User: The target is shikimate kinase from Clostridia: MRILLVGVSCVGKSTIGKLLAEKLGYKFFDFDFEVEKRMGEHISSIKNRTLSEHGYREEVKHILRDILSEHKDDIVIAMPPSGLFHNYYAIIKKHPDVLTIALKDKAKNIVERLTFYDDESKPIYNVVNEDNKHLYYEDVKKDIEYFGRTYNKAKMQFNLNGMNANDSADALIQVIKQYIEKHDLMKSTNDD

The starting design is a 64-residue minibinder: PNLKGKIALASLLIDIAESGEKVTEKEFTFQGKYVLDKAGITNLEEVLEEFPEEIQKALKIINQ

Computed backbone of the complex, before any changes:
């Protein structure tokens, strides 16, 4: 099975995707890390020369194509929030075996997961407080609305309902198994 | 000051066109304000006025 996760920033795509891959015995790819690794430069540098978000996605979309060409089975890919915008979706459609899953949660739960880091990669605590929490809540709501319009294109929508990453991965495994059974998608020798 | 805003809106318009989906006036007003806010621009109507007349006509249904 090839699985592709989309969702807004801080919904937990990479954390849940890594746990899901571990529990399934699959390889895990974070698309943004693959972009930087394969292109040999930081995303910020790529974005500076492509001028627009659409131009950026056009520049890096071949990396998604390459991952899907190199790995025909047993992968989980965590995509950016724009993971089903046309630049990527046109590629994904050419691989009908890929199970696309939109991870969703309420803005209040996503705000609770926001983390910030200093220059030494140490967590910065108390960035979000009672005085500014409503600003982050409104930003998350805007992200949900802006990106969420594309998430109906995913084959599956999955609501986290505030579950932690491990419980989310366990629940995802169960709904993926049910999906495979209903749709008789490509199977390996065992269904887990 | 509006070059970043024009680039952000042009990027959004390409995304809408490529999606093939119809976007209501309310939806585009939200989406336009979202991309301009990320570019640090607060006045959607001011940026829209800098677009060519043909583009402005296409955008009139979304200028709310």
């Amino acid at each position: 099975m090839r699985i592709l996760l989309v969702g807004v920033s801080c919904v937990g795509k990479s954390t849940i995707g890594k746990l899901l891959a571990e529990k399934l015995g699959y390889k895990f790819f974070d698309f943004d890390f693959e972009v930087e690794k394969r292109m040999g430069e930081h995303i910020s540098s790529i974005k500076n020369r492509t001028l627009s978000e659409h131009g950026y996605r056009e520049e890096v979309k071949h990396i998604l194509r390459d991952i899907l060409s190199e790995h025909k089975d047993d992968i989980v890919i965590a995509m950016p929030p724009s993971g089903l915008f046309h630049n990527y979706y046109a590629i994904i459609k050419k691989h009908p075996d890929v199970l696309t899953i939109a991870l969703k949660d309420k803005a209040k739960n996503i705000v609770e997961r926001l983390t910030f880091y200093d220059d030494e990669s140490k967590p910065i605590y108390n960035v979000v407080n009672e005085d500014n929490k409503h600003l982050y809540y409104e930003d998350v709501k805007k992200d949900i609305e802006y990106f969420g319009r594309t998430y109906n294109k995913a084959k599956m929508q999955f609501n986290l309902n505030g579950m932690n990453a491990n419980d989310s991965a366990d629940a995802l495994i169960q709904v993926i198994k049910q999906y495979i059974e209903k749709h008789d998608l490509m199977k390996s020798t065992n269904d887990d | 000051p509006n070059l970043k805003g024009k680039i952000a809106l042009a990027s959004l318009l390409i995304d809408i066109a490529e999606s093939g989906e119809k976007v209501t006036e309310k939806e585009f007003t939200f989406q336009g304000k979202y991309v301009l806010d990320k570019a640090g621009i607060t006045n959607l109507e001011e940026v829209l006025e800098e677009f060519p007349e043909e583009i402005q006509k296409a955008l009139k249904i979304i200028n709310q």

Where does it sit?

Reply: Binder helix 1 lies against target Ser52, His54, Arg57, Phe85 and His86, while helix 2 covers target Tyr146 and its charged neighbours. All structures and binding effects here are computed, not measured.

User: Does binding get worse or better with leucine 3 to isoleucine, glutamate 45 to aspartate and phenylalanine 51 to tyrosine? None of these binder residues steadily touches the target.

Reply: Better, most likely, so this mutant becomes the incumbent, the design to build on. The replacements make no steady contact either, and binder Glu27 stops resting against target Arg149. The contacts don't explain the gain.

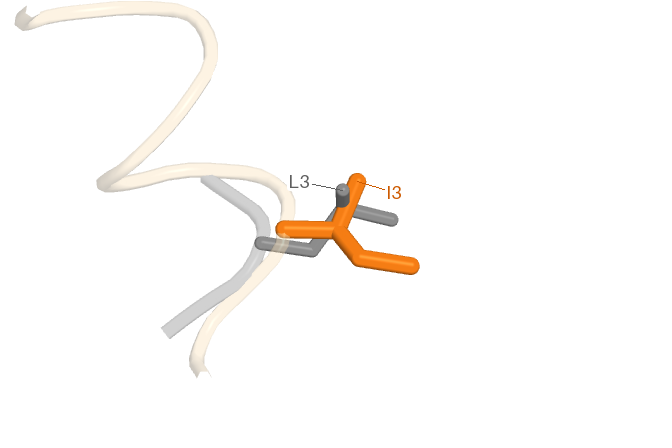
Leucine 3 to isoleucine, old side chain gray and new orange, with no target residue (otherwise blue) near enough to draw. These views use one predicted model apiece and draw its polar contacts as dashes; only those that persist from model to model count as bonds in the text.

User: What's the outcome of isoleucine 14 to alanine, serine 19 to alanine and glutamate 21 to asparagine? Ile14 rests on target His54; the others graze target Lys153.

Reply: A large predicted reduction, with no reliable placement on the target. Alanine may be too small to cover His54.

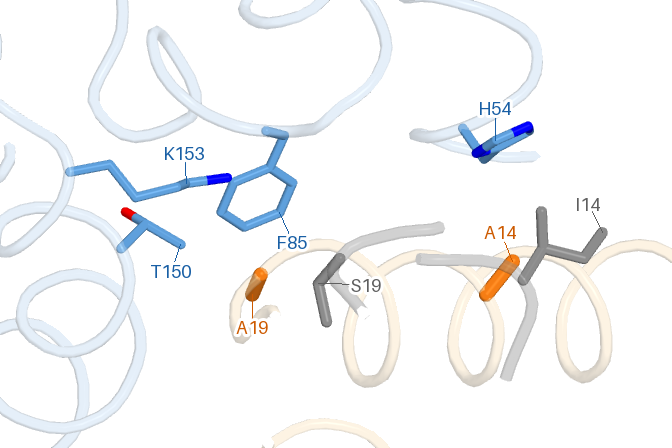
Isoleucine 14 and serine 19 to alanine, with target His54, Phe85 and Lys153.

User: How would binding shift with leucine 12 to tryptophan, glutamate 18 to asparagine and serine 19 to lysine? Glu18 hydrogen-bonds to target His54; the others barely reach the target.

Reply: It would probably weaken sharply, leaving the pose uncertain. The shorter, neutral asparagine may suit His54 poorly.

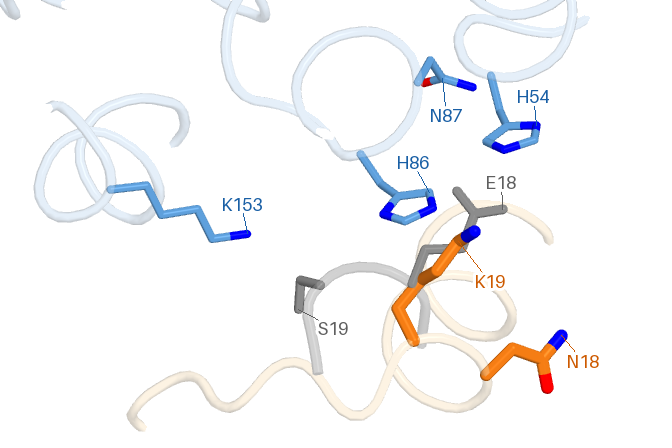
Glutamate 18 to asparagine and serine 19 to lysine, overlaid on the earlier pose by target His54 and Lys153.

User: Is binding worse or better with glutamate 21 to aspartate, proline 52 to arginine and glutamine 56 to glutamate? Only Glu21 brushes the target, at Arg149 and Lys153.

Reply: Better, most likely, making this the incumbent. Asp21 just brushes Lys153, and the others make no lasting contact. Replacing proline might steady helix 3, but no change is isolated.

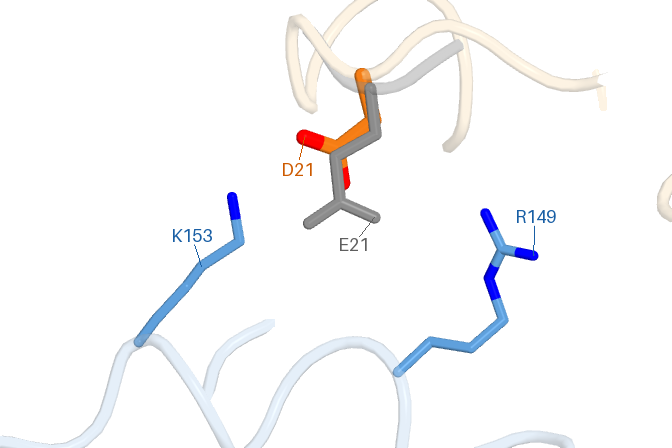
Glutamate 21 to aspartate, with target Arg149 and Lys153.

User: What comes of glutamate 27 to aspartate, phenylalanine 30 to methionine and lysine 38 to tryptophan? Phe30 is their main contact, against target Lys142, Glu145 and Tyr146.

Reply: A steep predicted drop, without a dependable pose. Flexible methionine may be a poor substitute for the flat ring.

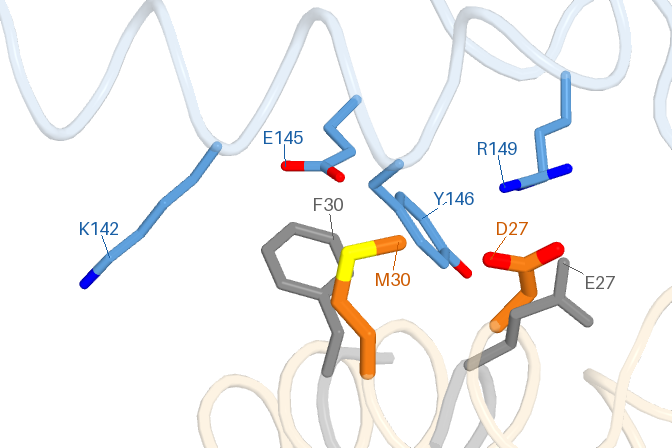
Phenylalanine 30 to methionine and glutamate 27 to aspartate, with target Tyr146 and Arg149.

User: How would binding respond to isoleucine 7 to leucine, serine 11 to valine and glutamate 27 to tyrosine? Ile7 currently touches target Leu51, and Ser11 hydrogen-bonds to target His54's backbone.

Reply: It would probably weaken greatly, and no clear pose emerges. Valine lacks serine's hydrogen-bonding hydroxyl, which may contribute.

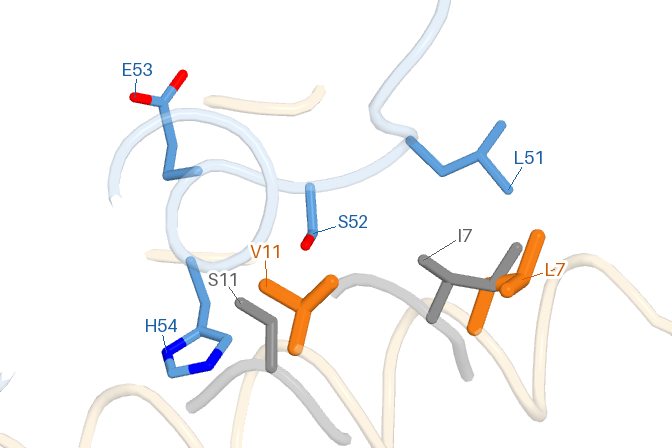
Serine 11 to valine and isoleucine 7 to leucine, with target Leu51 and His54.

User: Worse or better with aspartate 15 to tyrosine, glutamate 18 to methionine and lysine 22 to phenylalanine? Asp15 forms a salt bridge with target Arg57, while Glu18 holds target His54 and His86.

Reply: Far worse, most likely, with the placement unresolved. Removing both carboxylates plausibly strips helix 1 of polar anchors.

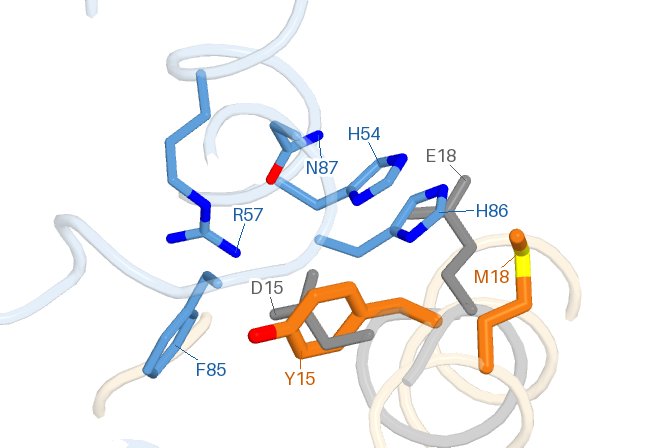
Aspartate 15 to tyrosine and glutamate 18 to methionine, with target His54, Arg57 and His86.

User: What's the outcome of leucine 12 to arginine, glutamate 18 to leucine and valine 35 to methionine? Glu18 meets those histidines; Val35 touches target Tyr146, which Leu12 skims.

Reply: A large predicted reduction. Arg12 and Met35 both contact Tyr146, but Arg12 nears target Arg149 and Leu18 loses His54. Charge repulsion and the missing carboxylate may outweigh the extra packing.

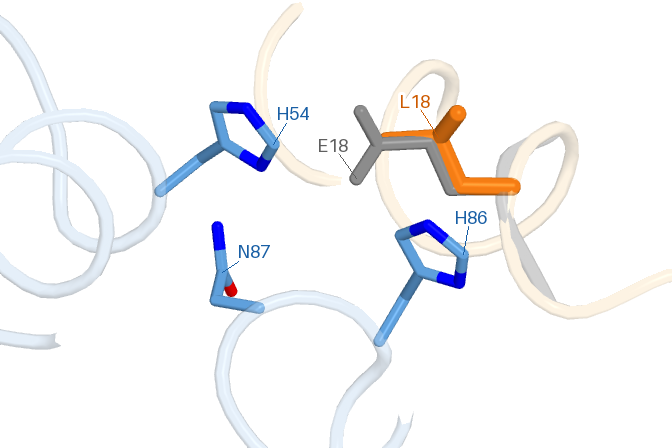
Glutamate 18 to leucine, with target His54 and His86.

User: How would binding shift with glutamate 18 to leucine, glutamate 27 to aspartate and tyrosine 34 to phenylalanine? Glu18 and Tyr34 hydrogen-bond to target His54 and Asp143, respectively.

Reply: It would probably weaken greatly. Both bonds vanish, and new contacts, including Asp27's salt bridge to target Arg149 and Phe34's packing against target Phe147, apparently cannot compensate.

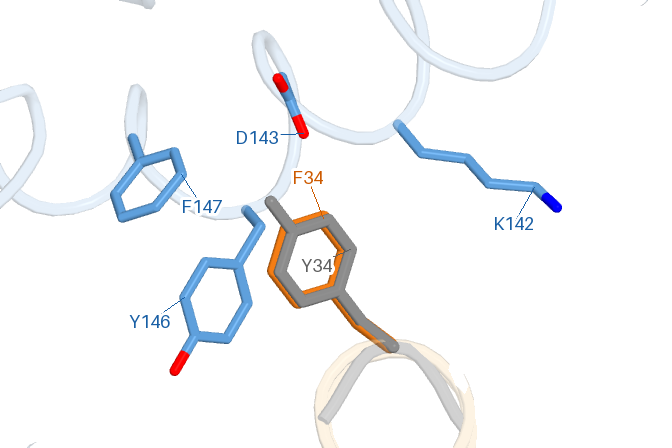
Tyrosine 34 to phenylalanine, with target Asp143, Tyr146 and Phe147.

User: Does binding get worse or better with serine 11 to tyrosine, aspartate 15 to valine and phenylalanine 30 to valine? Their target partners include His54, Arg57 and Tyr146, respectively.

Reply: Much worse, most likely, with no trustworthy pose. Both contacting helices presumably lose footholds at once.

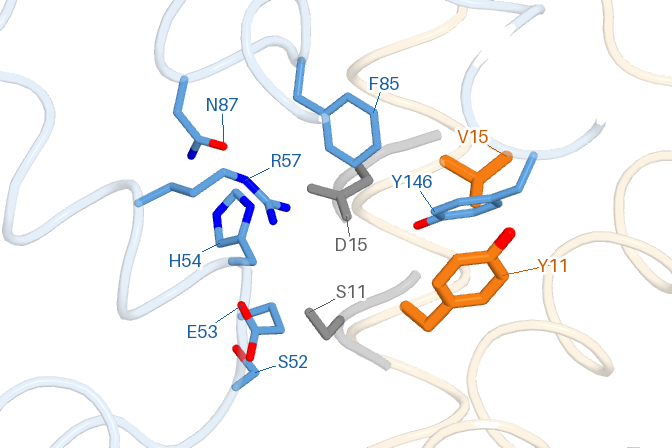
Aspartate 15 to valine and serine 11 to tyrosine, with target His54 and Arg57.

User: What results from isoleucine 7 to serine, tyrosine 34 to arginine and lysine 38 to tyrosine? Ile7 meets target Leu51, and Tyr34 lies against target Lys142, Asp143 and Tyr146.

Reply: A large predicted loss, and the docking is uncertain. Serine offers less nonpolar surface, and arginine may not reproduce the ring's fit.

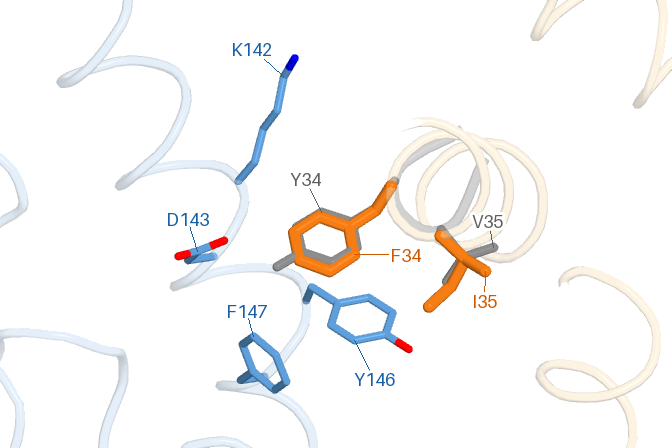
Tyrosine 34 to phenylalanine and valine 35 to isoleucine, with target Asp143 and Tyr146.

User: How would binding shift with glutamate 18 to isoleucine, tyrosine 34 to phenylalanine and valine 35 to isoleucine, the mutant that comes just before that arginine one? The originals contact target His54, Asp143 and Tyr146, respectively.

Reply: It would probably weaken sharply. Ile35 keeps Tyr146, but positions 18 and 34 again lose their hydrogen bonds, suggesting that packing alone is insufficient.

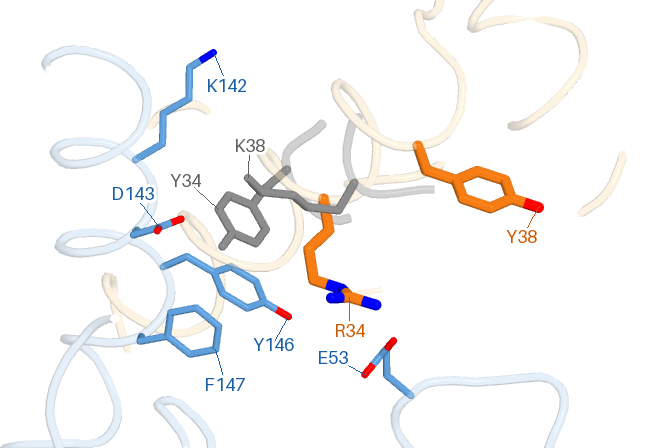
Tyrosine 34 to arginine and lysine 38 to tyrosine, overlaid on the earlier pose by target Asp143 and Tyr146.

User: Worse or better with serine 11 to leucine, glutamate 18 to phenylalanine and glutamate 27 to alanine? Ser11 and Glu18 both hydrogen-bond to target His54.

Reply: Far worse, most likely, without a convincing pose. Neither bulky replacement can supply those side-chain bonds, a plausible cause.

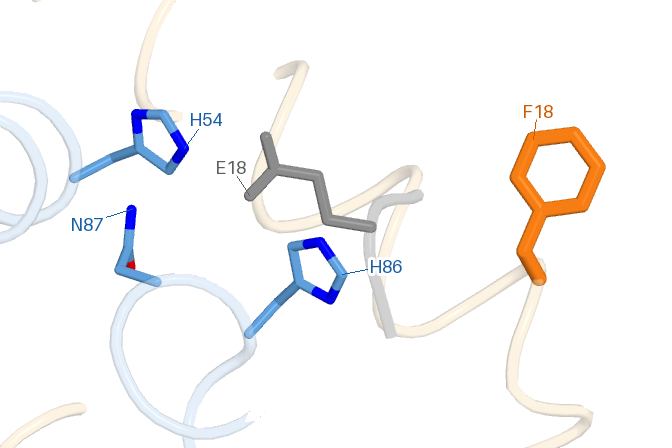
Glutamate 18 to phenylalanine, overlaid on the earlier pose by target His54 and His86.

User: What's the outcome of alanine 10 to serine, glutamine 31 to methionine and isoleucine 61 to alanine? Only Gln31 steadily touches the target, at Tyr146 and Arg149.

Reply: A predicted improvement, and the new incumbent. Met31 keeps both partners, while the others stay off the interface. Methionine may suit the aromatic ring better, though the credit can't be separated.

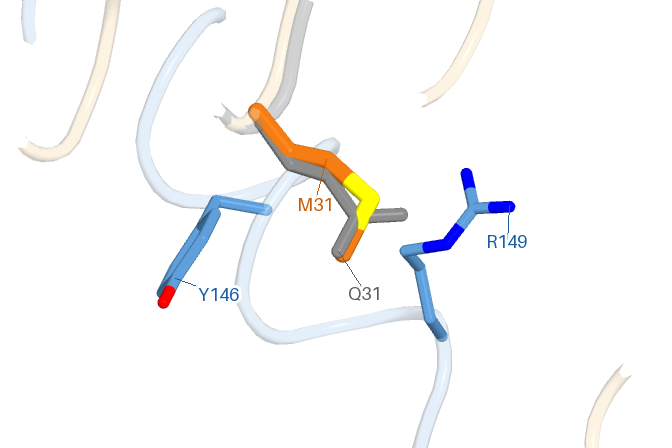
Glutamine 31 to methionine, with target Tyr146 and Arg149.

User: How would binding shift with leucine 12 to tyrosine, glutamate 18 to glutamine and aspartate 21 to tyrosine? Leu12 now rests on target Tyr146, Glu18 bonds to target His54, and Asp21 grazes target Arg149.

Reply: It would probably weaken greatly. Gln18 keeps the hydrogen bond and Tyr21 leans on Arg149, but binder Phe30 loses target Glu145 and Tyr146. That lost packing, or the lost negative charges, may be responsible.

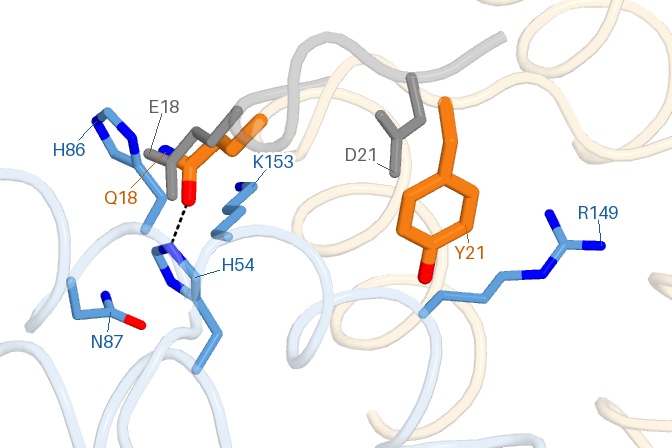
Glutamate 18 to glutamine and aspartate 21 to tyrosine, with target His54 and Arg149.

User: Is binding worse or better with isoleucine 7 to glutamine, aspartate 15 to methionine and valine 35 to isoleucine? They currently contact target Ser52, Arg57 and Tyr146, respectively.

Reply: Much worse, most likely. Gln7 disengages, Met15 touches target Phe85 but forms no salt bridge, and binder Ser11 trades target His54 for Ser52. The missing charge pair probably contributes.

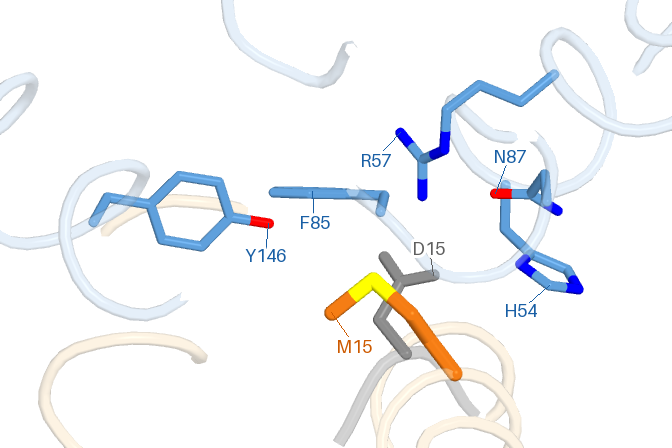
Aspartate 15 to methionine, with target Arg57 and Phe85.

User: Which design comes out best?

Reply: The incumbent carrying Met31, which accumulates all three favorable sets of changes and is predicted to bind far better than the start: PNIKGKIALSSLLIDIAESGDKVTEKEFTFMGKYVLDKAGITNLDEVLEEYREEIEKALKAINQ

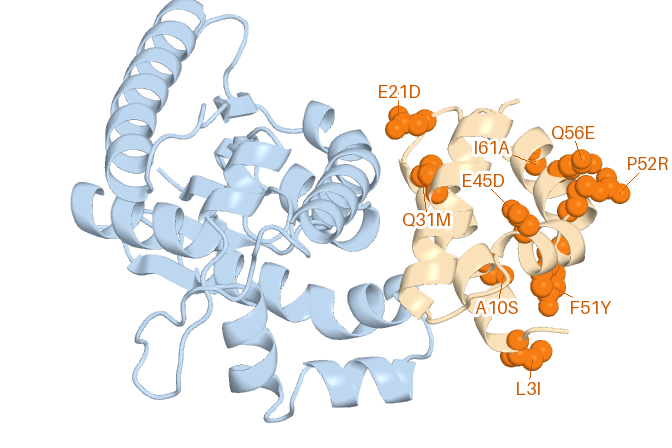
The final complex, target pale blue and binder pale orange, with side chains that differ from the start as orange spheres.

User: What does this target want from a binder?

Reply: On helix 1, the predictions favor a small hydroxyl at Ser11 for target His54's backbone, and carboxylates at Asp15 for target Arg57 and at Glu18 for target His54 and His86, supported by nonpolar Ile7, Leu12 and Ile14. On helix 2, they favor Phe30, Met31, Tyr34 and Val35 around target Tyr146, with Tyr34's hydroxyl reaching target Asp143.

Because the changes come in groups, individual roles remain inferences. Still, the predictions favor refining around these anchors, and avoiding bulk at position 11, neutral residues at 15 or 18, and loss of the ring at 30 or the hydroxyl at 34.